User: How can a small helical protein grip a surface where oily side chains sit among charged ones? It has to cover the former without stranding the latter away from water. The target is a DUF7426 domain-containing protein from an unclassified Curtobacterium.

Target sequence: MTFRDYYELADPLVLPIRGKGYEIPPATASAVVRYRKYQGLIERLQAGEEGVVITDADRITDDEYQRMFLGSALDEMRADGIHPGVIEHAATTAMGDAMAGREVAERMWNSIDPKASKPEPTPAPETDSTPSPSTDEATTTS

Starting binder, a 67-residue minibinder: NEEKEKKIKSYEKMIEKYEEEIKKIEEIMEEQGDGLTEEEKREAKEELFVIKINKFVVLREMVNALQ

Structure prediction before any mutation:
């Protein structure tokens, strides 16, 4: 029995932003455990349970959350000037990958484009119907 | 302050909307479970997970704002 490279077994998450693929290191087991604990505490508070105490050690700030799920990719994204909202979306996608699986992460990532999440039973190869270069200056939103 | 309370109320509305969507999907899966294809079941579970994750992100932000 031989041990294979972790990345060969885990198929790394790569998030494309402005044409660059950011490889996201897998979340550590301690990060997942910490987040599940915090998630549980928040769910109990939301359910109205009394006596729930969130200590400073339990609390996860936005920056800690991003560090936990993006690792070194966070530094790379910030150095490249990626918008903070996109970084937060990437962190949430990475959290979904770690906690719920790659299929959920893909759906999370594509949720910026609702058409990409259209529930079609068969992904037909419709290569001819999408010739458009993306120009987002269409002013359908205010 | 007043802006903090507005933000918390906004979070509460978002959470309520997500809970409503979750309930709709769960009711469909419960009522039509035998009538759904395996692909339809998988897609519903995936969408349910996405909505639950988005709800949890808002819950986390609301808890942080209250502290």
């Amino acid at each position: 029995m031989t041990f294979r490279d972790y990345y060969e077994l885990a198929d790394p998450l790569v998030l494309p932003i402005r044409g660059k693929g950011y490889e996201i290191p897998p979340a550590t087991a301690s990060a997942v455990v910490r987040y599940r604990k915090y998630q549980g505490l928040i769910e109990r508070l939301q359910a109205g349970e009394e006596g729930v105490v969130i200590t400073d050690a339990d609390r996860i700030t936005d920056d800690e959350y991003q560090r936990m799920f993006l690792g070194s990719a966070l530094d790379e994204m910030r150095a490249d000037g990626i918008h903070p909202g996109v970084i937060e979306h990437a962190a949430t996608t990475a959290m979904g990958d770690a906690m719920a699986g790659r299929e959920v992460a893909e759906r999370m990532w594509n949720s910026i484009d609702p058409k990409a999440s259209k529930p079609e039973p068969t992904p037909a190869p419709e290569t001819d119907s999408t010739p458009s270069p993306s120009t987002d200056e269409a002013t359908t939103t205010s | 302050n007043e802006e903090k309370e507005k933000k918390i109320k906004s979070y509460e509305k978002m959470i309520e909307k997500y809970e409503e969507e979750i309930k709709k999907i769960e009711e469909i899966m419960e009522e039509q479970g035998d009538g759904l294809t395996e692909e339809e079941k998988r897609e519903a579970k995936e969408e349910l997970f996405v909505i639950k994750i988005n709800k949890f992100v808002v819950l986390r932000e609301m808890v942080n704002a209250l502290q």

Advisor: Each swap can be weighed against the parent sequence, meaning the best binder so far. All structures and effects on binding here are computed judgments of a predicted interface, not measurements.

User: What does E61->K do, in the binder's second helix?

Advisor: E61 has no reliable contacts, since the starting binder cannot be placed with confidence. The swap is predicted to strengthen binding and enters the parent sequence. K61 forms salt bridges with target D62 and E88, so a positive charge probably suits an acidic patch that would repel glutamate.

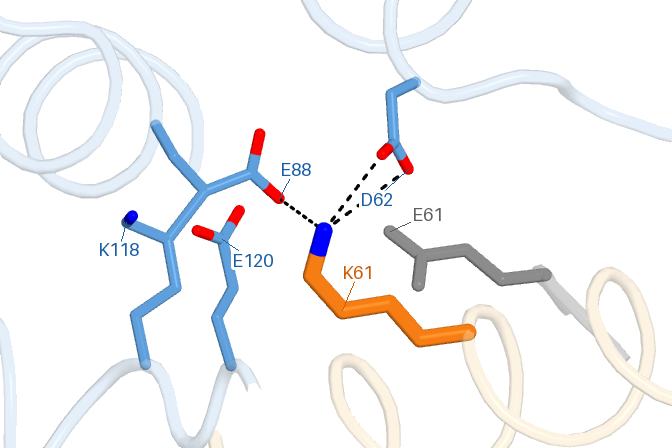
E61->K near target D62 and E88, with the old side chain gray, the new one orange and target residues blue. Throughout, dashed lines are the polar contacts of just the one model drawn; the discussion ignores those that don't recur across predictions.

User: And R60->K next door?

Advisor: R60 lies against target Y38, I60 and Y65 and pairs with D62 and E88. Predicted affinity falls, so arginine stays. Lysine keeps Y38, Y65 and D62 but loses I60 and E88. Arginine's broad, flat charged group likely spans this pocket better.

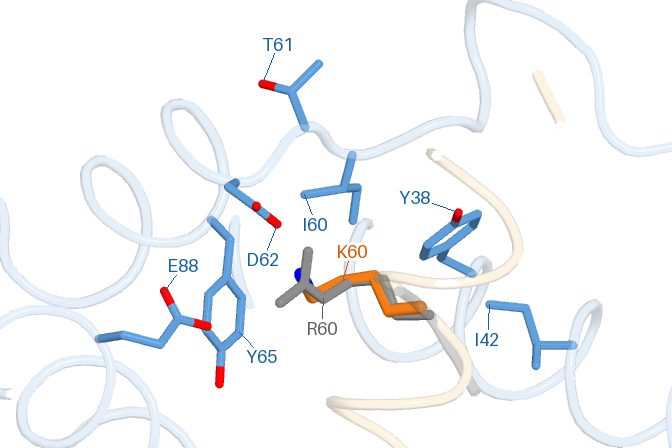
R60->K among target Y38, I60, D62, Y65 and E88.

User: What about Y11->V/N64->A?

Advisor: Y11, in the first helix, grazes target P119, while N64 hydrogen-bonds to the backbone of target I60. The pair is strongly disfavored by the calculation and is dropped. The binder no longer docks convincingly. Losing the hydrogen bond or the tyrosine's bulk could be responsible, but neither swap is tested alone.

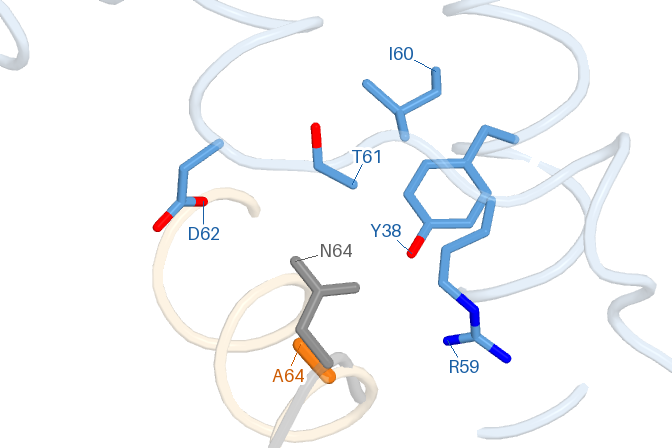
N64->A beside target R59, I60 and T61.

User: Does M62->L matter?

Advisor: Binder M62 makes no lasting contact with the target. Predicted affinity is essentially unchanged, and methionine stays. The binder shifts, but leucine finds no partner either.

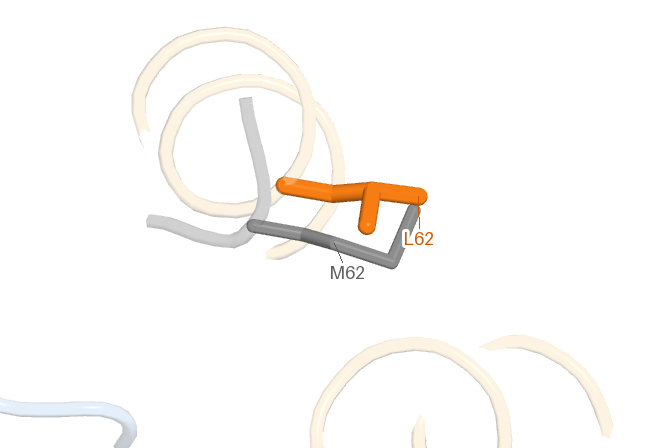
M62->L, with no target residue close enough to draw.

User: How does V63->Y fare?

Advisor: V63 rests on target I42. The swap is expected to enhance affinity and is carried forward. Tyrosine keeps I42, reaches target L45 and I54, and hydrogen-bonds to Q46, suggesting that a large ring with a polar tip covers surface valine cannot. The binder also moves: its E47 gains a salt bridge to target R107, while its E19 loses a hydrogen bond to Q46.

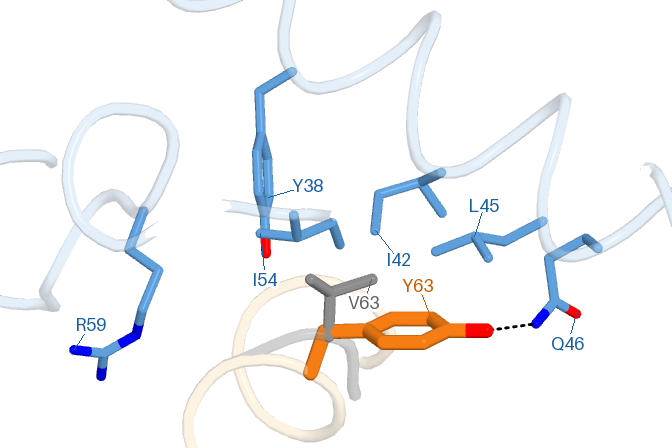
V63->Y near target I42, L45, Q46 and I54.

User: What happens with F56->M?

Advisor: F56 sits against target Q39, I42 and E43. The predicted effect is positive, and M56 joins the parent sequence. In an adjusted pose, methionine retains Q39 and I42 and trades E43 for Y35. A flexible hydrophobic chain may follow this helix surface better than a rigid ring.

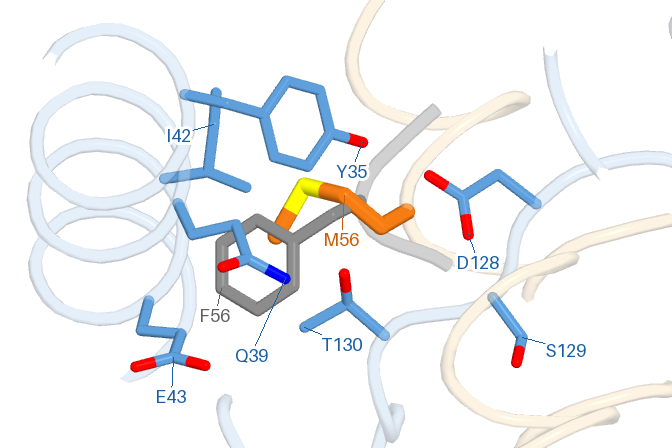
F56->M beside target Y35, Q39, I42 and E43.

User: And I51->L?

Advisor: I51 has no consistent partner on the target. The calculation finds little difference, so the parent sequence stands. Leucine also stays unengaged, although the pose moves.

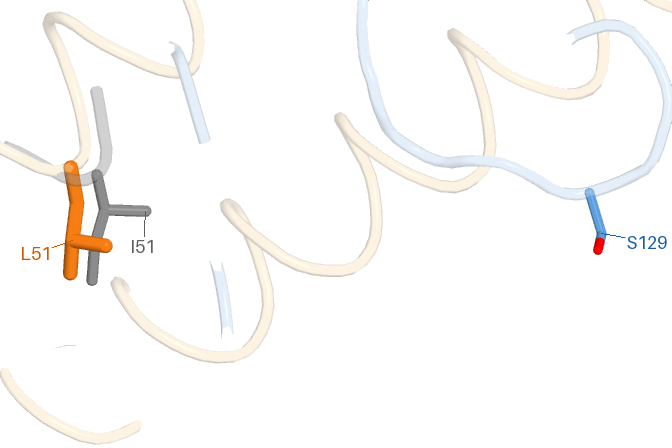
I51->L with target S129 nearby.

User: What if a charge is removed, with K52->Q?

Advisor: K52 holds no persistent contact with the target. The predicted effect is neutral, and lysine is retained. Glutamine gains nothing as the binder shifts, so this charge seems to contribute little.

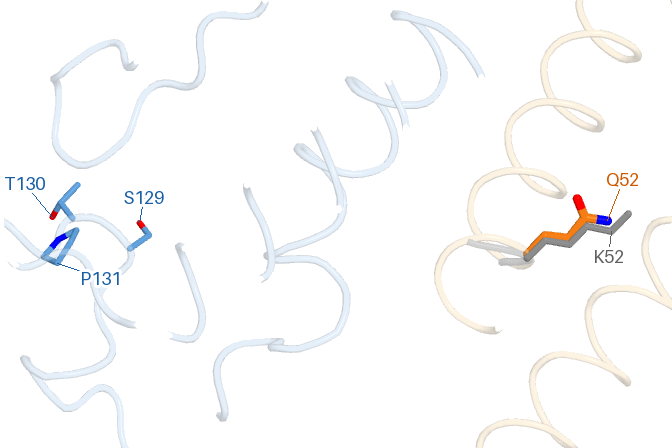
K52->Q near target S129, T130 and P131.

User: How about I53->V?

Advisor: I53 nestles against target M95 and M108. The swap is predicted to weaken binding and is set aside. Valine touches the same methionines, but the pose changes and binder E47 loses its salt bridge to target R107. The shorter side chain may fill this hydrophobic patch less well.

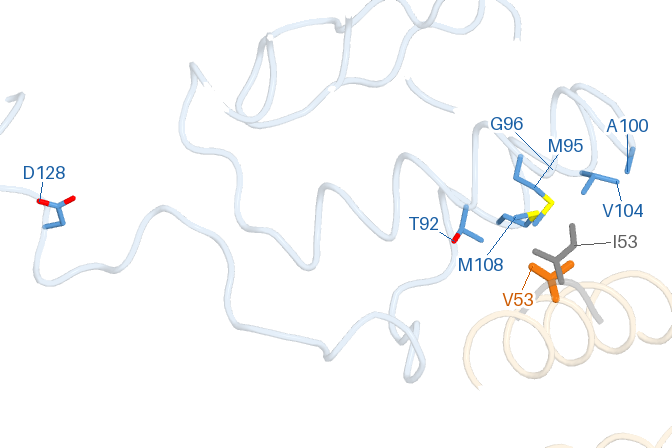
I53->V among target M95, V104 and M108.

User: What does M56->Q do?

Advisor: M56 contacts target Y35, Q39 and I42. Predicted affinity drops, so methionine remains. In the shifted complex, glutamine touches and hydrogen-bonds to Q39 but lets go of Y35 and I42. The polar bond apparently does not repay the lost hydrophobic contact.

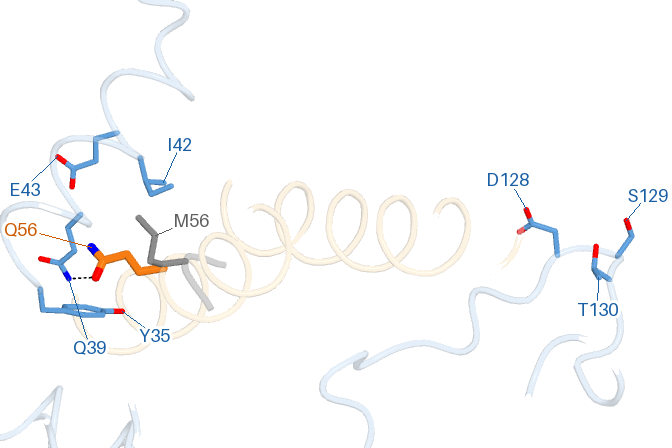
M56->Q facing target Y35, Q39 and I42.

User: And I22->A, in the first helix?

Advisor: I22 does not regularly meet the target. Binding is predicted to stay about level, and the swap is not adopted. The pose shifts, with alanine likewise outside the interface.

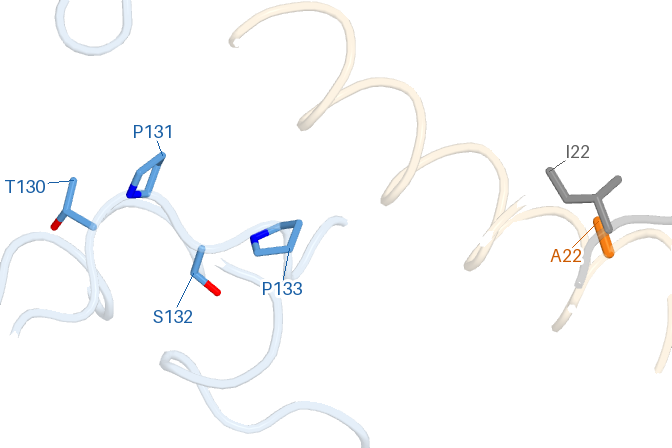
I22->A near target T130, P131, S132 and P133.

User: What comes of K55->M?

Advisor: K55 lacks a stable target contact. No real change in affinity is expected, and lysine stays. Despite some movement of the binder, methionine finds no surface to cover.

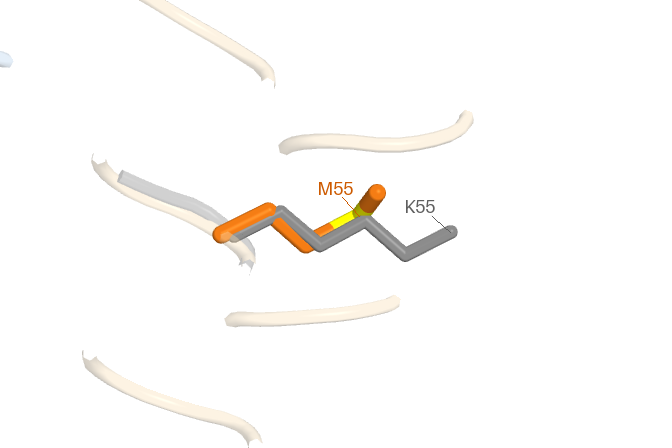
K55->M with the old binder laid onto the new pose and no target residue close enough to draw.

User: What about L59->P?

Advisor: L59 leans on target I42 and Q46. The predicted effect is strongly negative, so leucine is kept. The variant has no dependable placement on the target. Proline lacks the backbone NH needed for helical hydrogen bonding, so it probably distorts the binding helix as well as removing leucine's contacts.

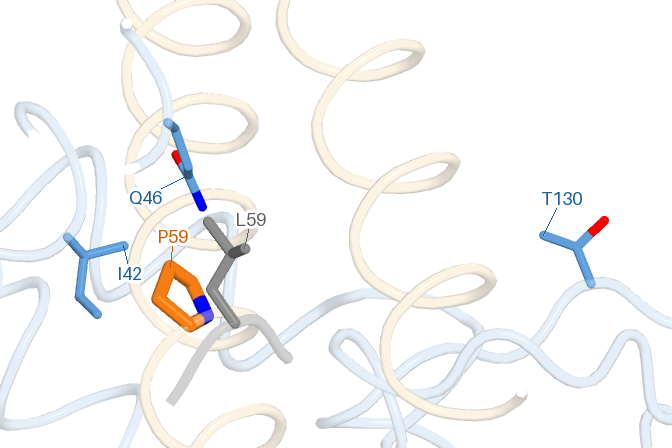
L59->P beside target I42 and Q46.

User: How does N54->F turn out?

Advisor: N54 only brushes target T92 and M108. The swap is expected to reduce affinity and is not kept. Phenylalanine presses against target H89, T92 and M108, and binder K61 gains contact with target E88, but binder E47 loses its bridge to R107. The ring may push the binder into a less suitable position despite the added contacts.

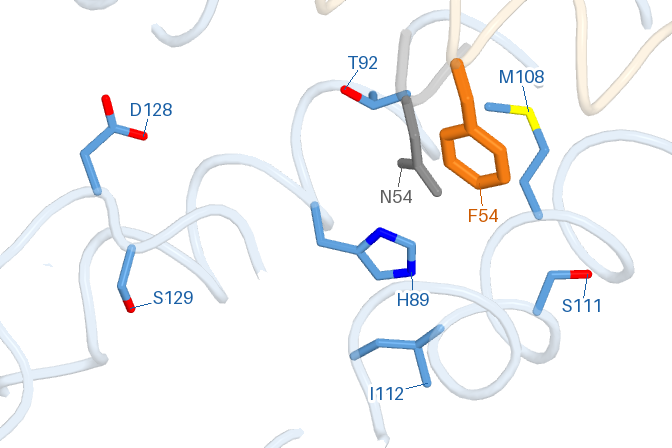
N54->F near target H89, T92 and M108.

User: And E46->N/I53->L?

Advisor: E46 lies along target V104 and R107, and I53 against M95 and M108. Together the swaps are favored by the calculation, and both enter the parent sequence. As the pose adjusts, both positions keep their partners, N46 adds a hydrogen bond to target E103, and L53 adds M99. A neutral amide plausibly suits E103 better than another acid, and leucine may fit the methionines better, but the credit cannot be divided.

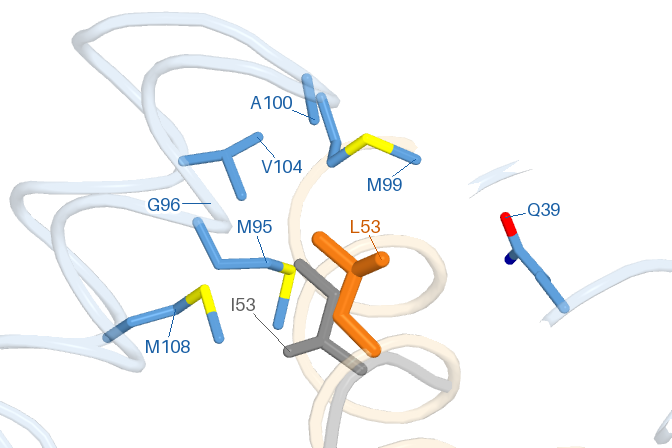
I53->L among target M95, M99 and M108.

User: What about N54->F/M56->Q?

Advisor: N54 lightly touches target T92 and M108, while M56 rests on Y35, Q39 and I42. Predicted affinity falls, leaving the parent sequence as it is. F54 meets T92, M108 and S111, but Q56 only skims its neighbors, and in the shifted pose binder Y63 loses a backbone hydrogen bond to target R59. Each swap was disfavored alone on the previous parent, so both may contribute.

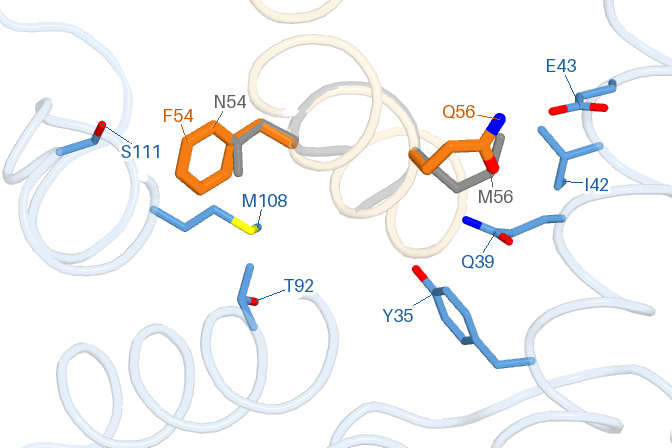
N54->F/M56->Q near target Y35, Q39, I42, T92 and M108, with the old binder laid onto the new pose.

User: Which design comes out best overall?

Advisor: The one carrying E46->N/I53->L/F56->M/E61->K/V63->Y. It is predicted to bind far better than the start, with a confidently modelled interface.

Final sequence: NEEKEKKIKSYEKMIEKYEEEIKKIEEIMEEQGDGLTEEEKREAKNELFVIKLNKMVVLRKMYNALQ

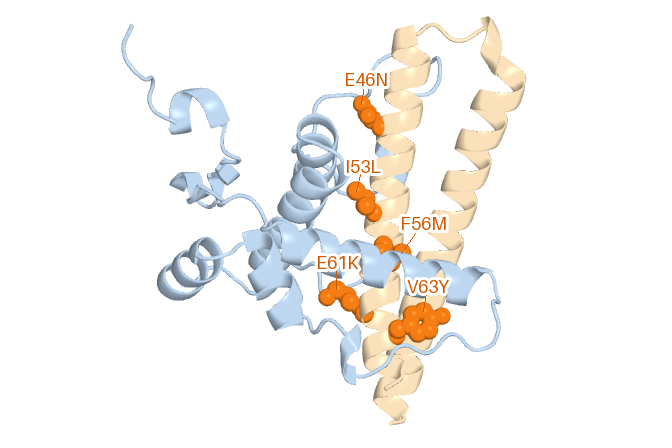
The final complex, with the target pale blue, the binder pale orange and side chains that differ from the start as orange spheres.

User: So what does this target want from a binder?

Advisor: The predictions favor a second helix with a hydrophobic middle and well-matched polar groups toward each end. In the middle, binder F49, V50 and L53 cover the target patch formed by M95, M99, A100, V104 and M108, though positions 49 and 50 are untested. Flexible, nonpolar M56, along with L59 and the large Y63, surrounds target I42.

Toward the C-terminus, the calculations prefer arginine at 60 and lysine at 61 against target D62 and E88, with N64 bonding to the backbone of target I60. At the other end, binder R42 and N46 engage target E103, and binder E43 pairs with R107. Binder E21 remains near the like-charged target D113, an untested mismatch.

The predictions argue against an acid at 61, lysine at 60, shrinking 53 to valine, phenylalanine at 54, glutamine at 56, proline at 59, and the combination Y11->V/N64->A. The swaps tried at 22, 51, 52, 55 and 62, which lack lasting target contacts, make little predicted difference.